Interviewer: What surface of the target does the binder cover?

Designer: It covers a patch of loops and helices on PstB, the phosphate import ATP-binding protein from Lactobacillales, where exposed hydrophobic side chains lie among polar and charged ones.

Interviewer: The target sequence is: MNTPLLKMNQLGYEAEGKVILKGIDFSVEEGEFVTVTGPSGSGKSTLLKIIASMLSQTSGEILYQNKRVEDYEPTSYRKEVSYCFQTATLFDKTVEDNLAFPYEIRNQTFDRQKALSALNEVGLGAEYLAKAVNTLSGGEKQRVALIRNILFLPKVILLDEVTSALDSENQEIVRKLIHTLNQDQGVTVLWVTHNPVEIQLSSRIIHLVNGEMEESK

The starting binder, a helical miniprotein of 90 residues, is: GLKKITEEEAFEIAEQFIDIMFTYEAKTEKQIRKFVLGLVRFLEVNGFDIEETRDKLFDEVVELLKDSIEAGESTEKIVKKLAKKLKELV

Predicted structure:
């Protein structure tokens, strides 16, 4: 009936003589909300980056929609599986430049109203479109980068501690956005976080210790 | 004063730049040049000293990305190559 959206079979990753992930067996169904927890250095970010095809596993396999990730054209895969960095970088000169990127490369007219609505949803006013990227706080950059990733909705969004630099009010704004994407739009979520509120949003928790997945209760 | 890029900064910038380029299907030379211009502008506005190397950086990054995409290189490999180029020229 249901083919897993993502499936990892004995997934391993070694770099510079260190074993970072070993023997990861794990699958994700479409529409799940999964949190990944564990102590610092347990391999959480490495796991997400392999799922994002930013790193390649050194052993085992990872499948997306029952096809090996390495067999996809990279750009096609990344349209489906989007990665959100802990510390966001905005390129070019302005917020508008960054929000226009998705439209320009698709040869579509920039949907300014959609961009303004998205900014408002993360607590940023219309005046932000014209702001120079170097005038934004880290938290403002993070929220703009998040909006940039979802103007064209992915099937999977991977979140790597994306609220860690935000104050509590802005953390709540981002959590509400991600919850809505999952609940209303069916986006599959994998979220590396140690925040108890974010963990409680999930339907499933994965705990990573020393590169190994532990059963969640 | 203007600053030189660290090895860590070069990798983080390269990682996010390549991610954006591939997410938005930058495949043609025209598209690649547009994204690389955005990268150069980012470096300028964030205080990196590229005044003397700006044109060389632009040309070499464009050529690197064109070659890597044509060769079908992995994201991980392209990120490492770009990070090395940034460390060299920025």
């Amino acid at each position: 009936m249901n083919t897993p959206l993502l499936k990892m079979n004995q997934l391993g990753y070694e770099a510079e003589g260190k074993v970072i992930l070993k023997g990861i067996d794990f699958s994700v169904e479409e529409g799940e909300f999964v949190t990944v927890t564990g102590p610092s250095g347990s391999g959480k970010s490495t796991l997400l980056k392999i799922i994002a095809s930013m790193l390649s596993q050194t052993s085992g396999e990872i499948l997306y929609q029952n096809k090996r990730v390495e067999d996809y054209e990279p750009t096609s895969y990344r349209k489906e599986v989007s990665y959100c960095f802990q510390t966001a970088t905005l390129f070019d000169k302005t917020v508008e430049d960054n929000l226009a990127f998705p439209y320009e490369i698709r040869n579509q007219t920039f949907d300014r109203q959609k961009a303004l609505s998205a900014l408002n949803e993360v607590g940023l006013g219309a005046e932000y479109l014209a702001k120079a990227v170097n005038t934004l706080s880290g938290g403002e950059k993070q929220r703009v980068a998040l909006i940039r990733n979802i103007l064209f909705l992915p099937k999977v969004i991977l979140l790597d501690e994306v609220t860690s630099a935000l104050d509590s009010e802005n953390q709540e704004i981002v959590r509400k956005l991600i919850h809505t994407l999952n609940q209303d739009q069916g986006v599959t979520v994998l979220w590396v976080t140690h925040n108890p509120v974010e963990i409680q949003l999930s339907s499933r928790i994965i705990h990573l210790v020393n590169g190994e997945m532990e059963e969640s209760k | 004063g203007l600053k030189k890029i660290t090895e860590e900064e070069a990798f983080e910038i390269a990682e996010q730049f390549i991610d954006i380029m591939f997410t938005y299907e930058a495949k043609t030379e025209k598209q690649i040049r547009k994204f690389v211009l955005g990268l150069v502008r980012f470096l300028e506005v964030n205080g990196f000293d590229i005044e003397e190397t700006r044109d060389k950086l632009f040309d070499e990054v464009v050529e690197l990305l064109k070659d890597s995409i044509e060769a079908g290189e992995s994201t991980e490999k392209i990120v490492k190559k770009l990070a090395k180029k940034l460390k060299e020229l920025v």

What kind of evidence are we discussing?

Designer: All the structures and binding outcomes here are computed, and none is measured.

Interviewer: Take E76R, in the binder's fourth helix. Glu76 rests against target Leu55. How does arginine fare?

Designer: The design ranks lower than the start, which remains the running best. Arg76 still touches Leu55, so the contacts do not explain the drop. The reversed charge may be responsible.

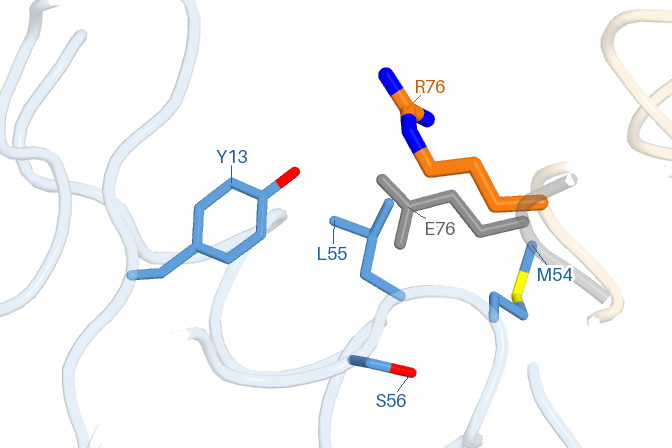
E76R beside target Met54 and Leu55, with the old side chain gray, the new one orange and target residues blue. Only one of the repeated predictions is pictured each time, with dashes for its possible hydrogen bonds; some don't hold up in repeat predictions, and the text doesn't count them.

Interviewer: In the binder's first helix, Gln16 touches target Phe85, Ala88, Thr89 and Phe91. It hydrogen bonds to the backbone of Thr87 and Thr89 and to the Thr89 side chain. What does Q16M do?

Designer: It is predicted to bind far more weakly. Met16 keeps contact with Phe85 and Thr89 but makes none of those hydrogen bonds. Binder Gly38 also loses its backbone hydrogen bond with target Asp92, and binder Leu39 leaves Phe91. Methionine has similar reach but no amide, which probably matters beside a loop offering backbone polar groups.

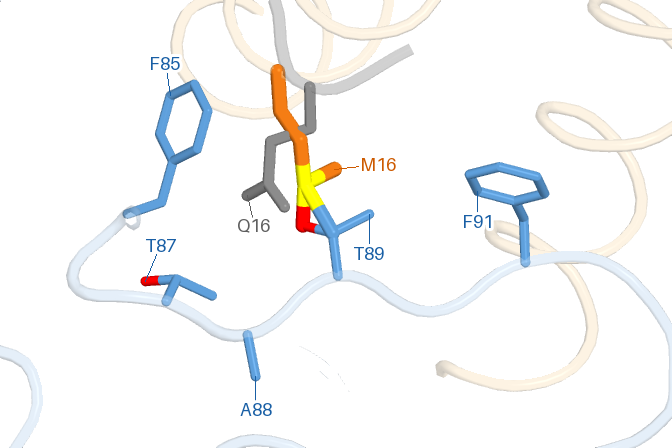
Q16M with target Phe85, Thr87, Thr89 and Phe91.

Interviewer: On the same helix, Ile20 lies against target Phe91 and Phe101. What about I20V?

Designer: It ranks about level with the running best and is not kept. Val20 reaches both rings, and binder Tyr24 gains contact with target Arg148. The smaller branched side chain appears sufficient.

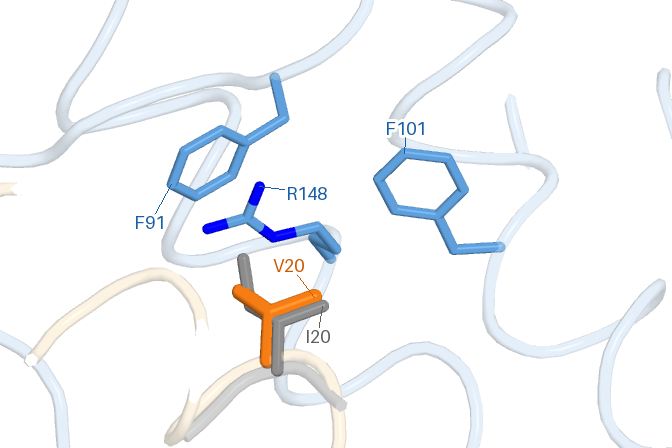
I20V with target Phe91, Phe101 and Arg148.

Interviewer: Arg41, in the binder's second helix, forms a salt bridge with target Asp92 and sits against the like-charged Lys93. How does R41H compare?

Designer: There is no clear change, so arginine stays. His41 touches both residues and hydrogen bonds to Asp92. Giving up an attraction and a repulsion together may roughly cancel out.

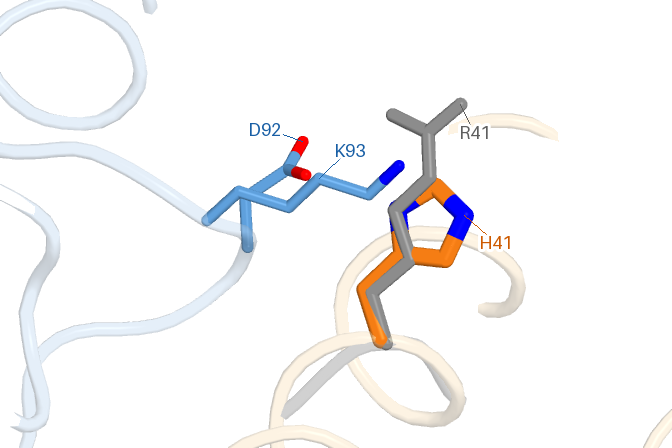
R41H beside target Asp92 and Lys93.

Interviewer: Q16Y replaces the glutamine that bonds to target Thr87 and Thr89. What happens?

Designer: The design scores far below the running best. The binder cannot be placed reliably on the target, so there are no new contacts to describe. A bulky ring plausibly does not fit where the amide sits.

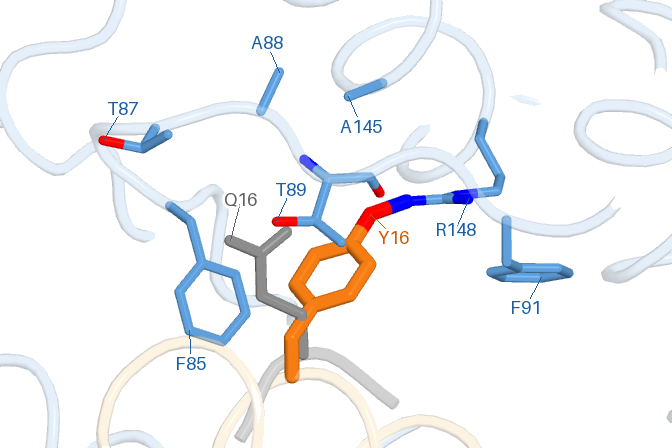
Q16Y with target Phe85, Thr87, Thr89, Phe91 and Arg148.

Interviewer: Its neighbour in the binder, Glu15, forms a salt bridge with target Lys49 and touches Met54 and Phe85. What comes of E15K?

Designer: It ranks far lower, again without a dependable bound structure. The likely cause is that a positive charge now faces Lys49, turning attraction into repulsion.

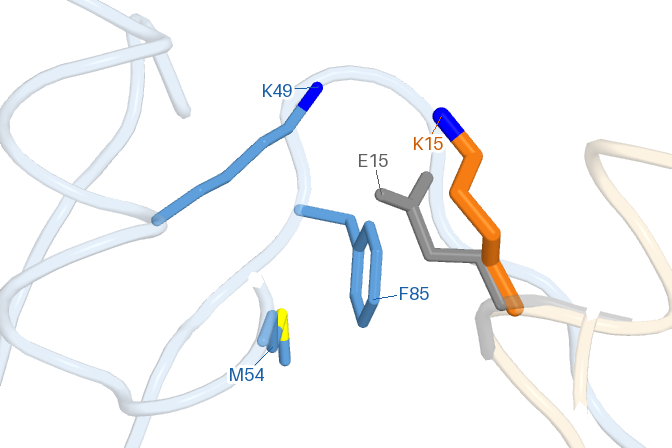
E15K with target Lys49, Met54 and Phe85.

Interviewer: E76V puts a hydrophobic side chain where binder Glu76 meets target Leu55. How does that rank?

Designer: Lower than the running best. Val76 keeps the Leu55 contact, so pairing one hydrophobic residue with another apparently does not make up for losing the glutamate.

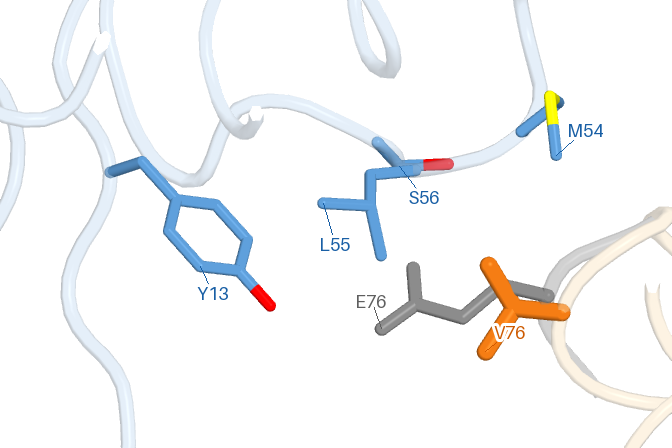
E76V near target Tyr13, Met54, Leu55 and Ser56.

Interviewer: And E76K, at that same contact with Leu55?

Designer: It underperforms in silico too, although Lys76 still touches Leu55. Arginine, valine and lysine all remove a negative charge, which suggests a longer-range electrostatic role for Glu76. The direct contacts leave that unresolved.

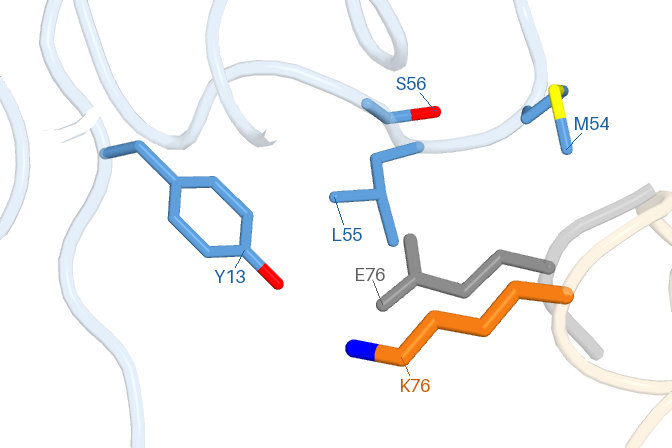
E76K near target Met54, Leu55 and Ser56.

Interviewer: Val45, in the binder's second helix, only grazes target Asp92 and Asn134. What does V45Q give?

Designer: It scores about the same and is not carried forward. Gln45 hydrogen bonds to the Asp92 backbone, touches target Lys93 and Asn134, and bonds to Asn134 through its own backbone. Such polar contacts may only repay the cost of displacing water.

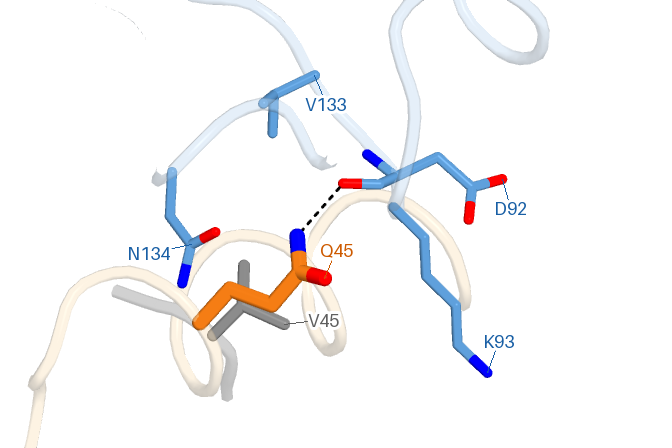
V45Q with target Asp92, Lys93 and Asn134.

Interviewer: Q16N shortens the side chain that bonds to target Thr87 and Thr89, while keeping its amide. What is the result?

Designer: The design is predicted to bind more weakly. Asn16 touches target Phe85 and Thr89 without the hydrogen bonds. With one less methylene, the amide probably falls short of its partners.

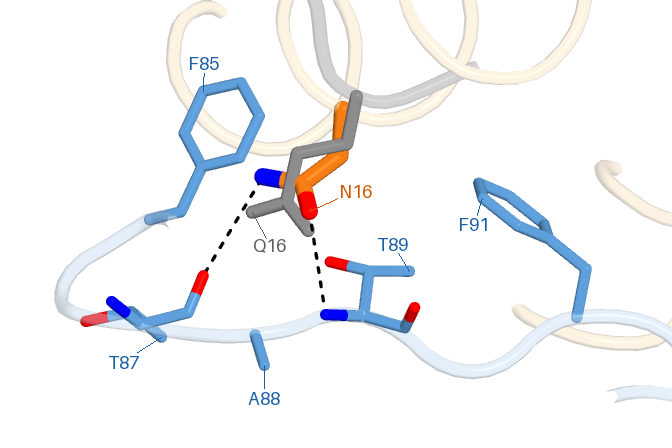
Q16N with target Phe85, Thr87 and Thr89.

Interviewer: What about Q16S, which puts a small hydroxyl side chain in place of that loop-binding glutamine?

Designer: It scores below the running best. Ser16 touches and hydrogen bonds to target Thr89, but the bonds to the loop's backbone are gone, and binder Glu15 loses contact with target Met54. Glutamine seems to combine the necessary length and polarity. The small polar replacements cost less than methionine or tyrosine, perhaps because they are easier to accommodate.

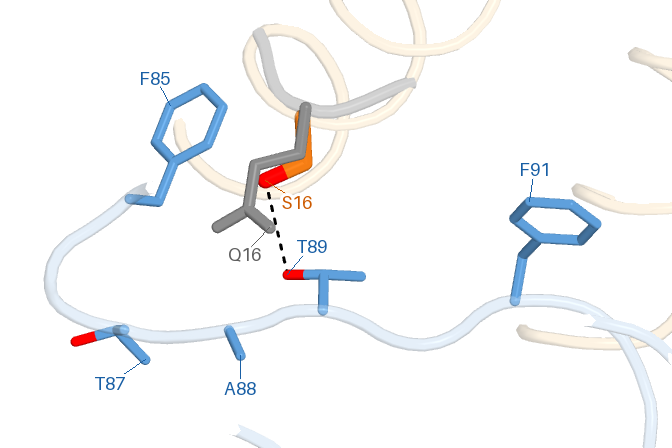
Q16S with target Thr87, Ala88 and Thr89.

Interviewer: E15F places a ring where binder Glu15 meets target Lys49, Met54 and Phe85. How does it do?

Designer: It ranks lower. Phe15 lies against target Met54, Leu55 and Phe85, but the salt bridge is lost, and hydrophobic contact does not seem to replace it.

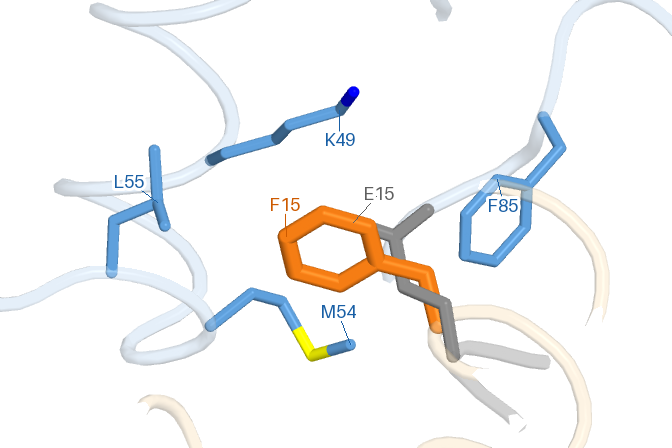
E15F with target Lys49, Met54, Leu55 and Phe85.

Interviewer: Ala26, in the loop between the binder's first two helices, has no consistent contact with the target. What does A26V do?

Designer: This design outperforms the start in silico and becomes the running best. Val26 reaches target Ile105, as does binder Gln31, and binder Phe22 gains target Pro74. Binder Gln16 and Leu39 lose contact with target Phe91. The gain plausibly comes from giving Ile105 a branched hydrophobic partner.

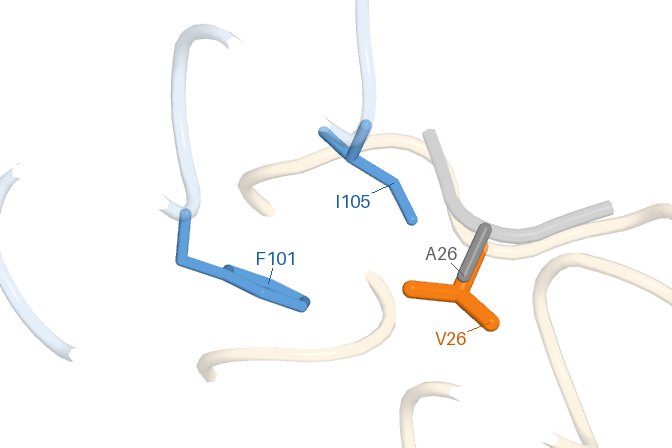
A26V beside target Phe101 and Ile105.

Interviewer: With Val26 in place, E15I replaces the glutamate that pairs with target Lys49 and touches Met54 and Phe85. How does it compare?

Designer: Binding is predicted to be weaker than for the running best. Ile15 touches the same residues but cannot form the salt bridge. Elsewhere, binder Gln16 regains target Phe91 and binder Asp19 meets Met54, while binder Lys27 loses its salt bridge with target Glu73 and its contact with target Thr75. Together with lysine and phenylalanine, this suggests that removing the charge at position 15 is costly and reversing it is more so.

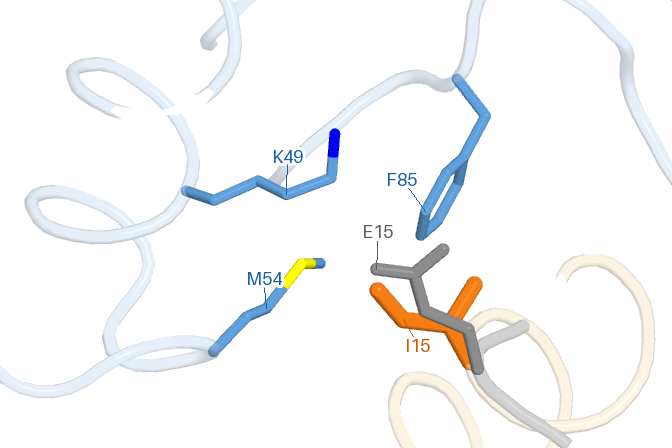
E15I with target Lys49, Met54 and Phe85.

Interviewer: In the running best, Tyr24 ends the first helix, touches target Phe101, Pro102 and Ile105, and hydrogen bonds to the Arg148 backbone. What about Y24N?

Designer: It ranks far higher, so the substitution joins A26V in the running best. Asn24 keeps Phe101 and Pro102, gives up Ile105 and the Arg148 bond, and hydrogen bonds to target Arg106. An amide oxygen is a good acceptor for arginine, and the compact side chain may fit this site more comfortably than a ring.

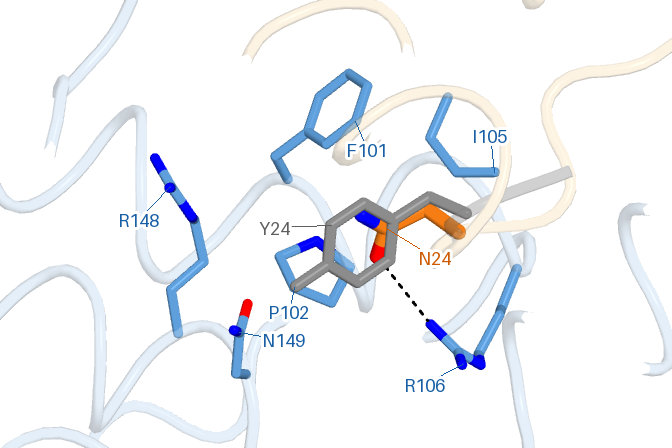
Y24N with target Phe101, Pro102, Ile105, Arg106 and Arg148.

Interviewer: Phe17, in the binder's first helix, now rests on target Thr89 and Phe91. F17G removes its side chain. What follows?

Designer: The design is predicted to bind more tightly and becomes the running best. Gly17 hardly reaches Phe91, but binder Gln16 regains that ring, and binder Asn24 gains target Ile105. Binder Lys34 shifts its packing from target Glu104 to Phe101, and binder Thr75 loses a hydrogen bond to target Arg78. Glycine usually destabilizes a helix, so the result is unusual. Removing the ring may let neighbouring residues settle more closely on the target.

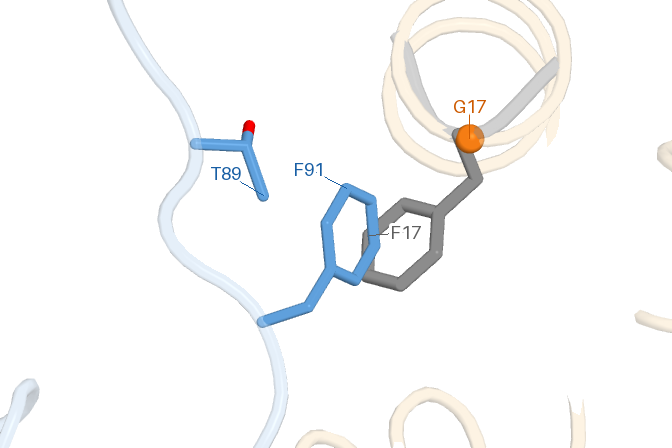
F17G beside target Thr89 and Phe91.

Interviewer: Binder Val45 now touches target Lys93 and Asn134, with a hydrogen bond from its backbone to Asn134. How does V45L fare?

Designer: It ranks about the same, and valine stays. Leu45 makes the same contacts, while binder Lys34 loses touch with target Ile105. A backbone bond needs no particular side chain, which may explain the tolerance here.

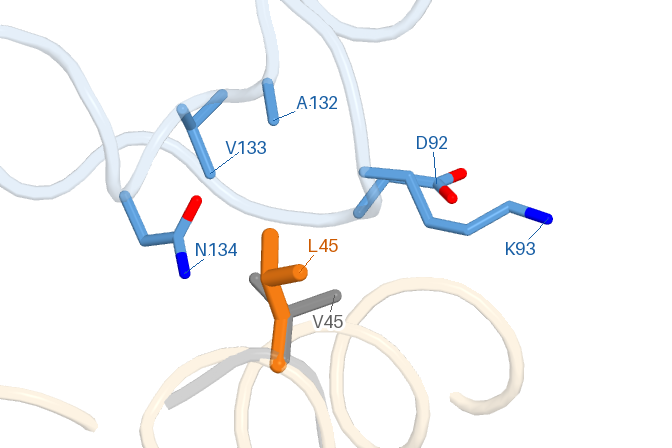
V45L with target Lys93, Val133 and Asn134.

Interviewer: Which design is best overall?

Designer: The one carrying A26V, Y24N and F17G. It ranks far higher than the start, and its interface is predicted with confidence. Its sequence is: GLKKITEEEAFEIAEQGIDIMFTNEVKTEKQIRKFVLGLVRFLEVNGFDIEETRDKLFDEVVELLKDSIEAGESTEKIVKKLAKKLKELV

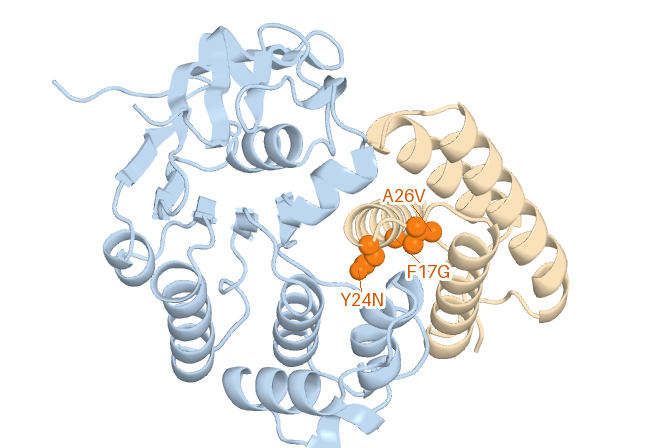
The whole final complex, with the target pale blue, the binder pale orange and the substitutions F17G, Y24N and A26V marked by orange spheres.

Interviewer: What does this target want from a binder?

Designer: The predictions favor precise polar contacts along the binder's first helix: a negative charge at position 15 for target Lys49, glutamine at 16 for the loop around target Thr87 and Thr89, and asparagine over tyrosine at 24, near target Arg106. They also favor branched hydrophobic side chains, with isoleucine or valine at 20 against target Phe91 and Phe101, and valine at 26 against target Ile105. At 17, glycine is preferred to phenylalanine, at least with Asn24 and Val26 present.

The modelled interface also includes salt bridges from binder Asp19, Glu25 and Lys34 to target Arg78, Lys79 and Glu104, respectively, and packing of binder Leu39 and Phe42 around target Phe91, although no substitution tests these. Binder positions 41 and 45 tolerate the alternatives considered, without gain. The predictions argue against replacing Glu76, removing or reversing the charge at 15, and shortening Gln16 or exchanging it for a hydrophobic or aromatic side chain.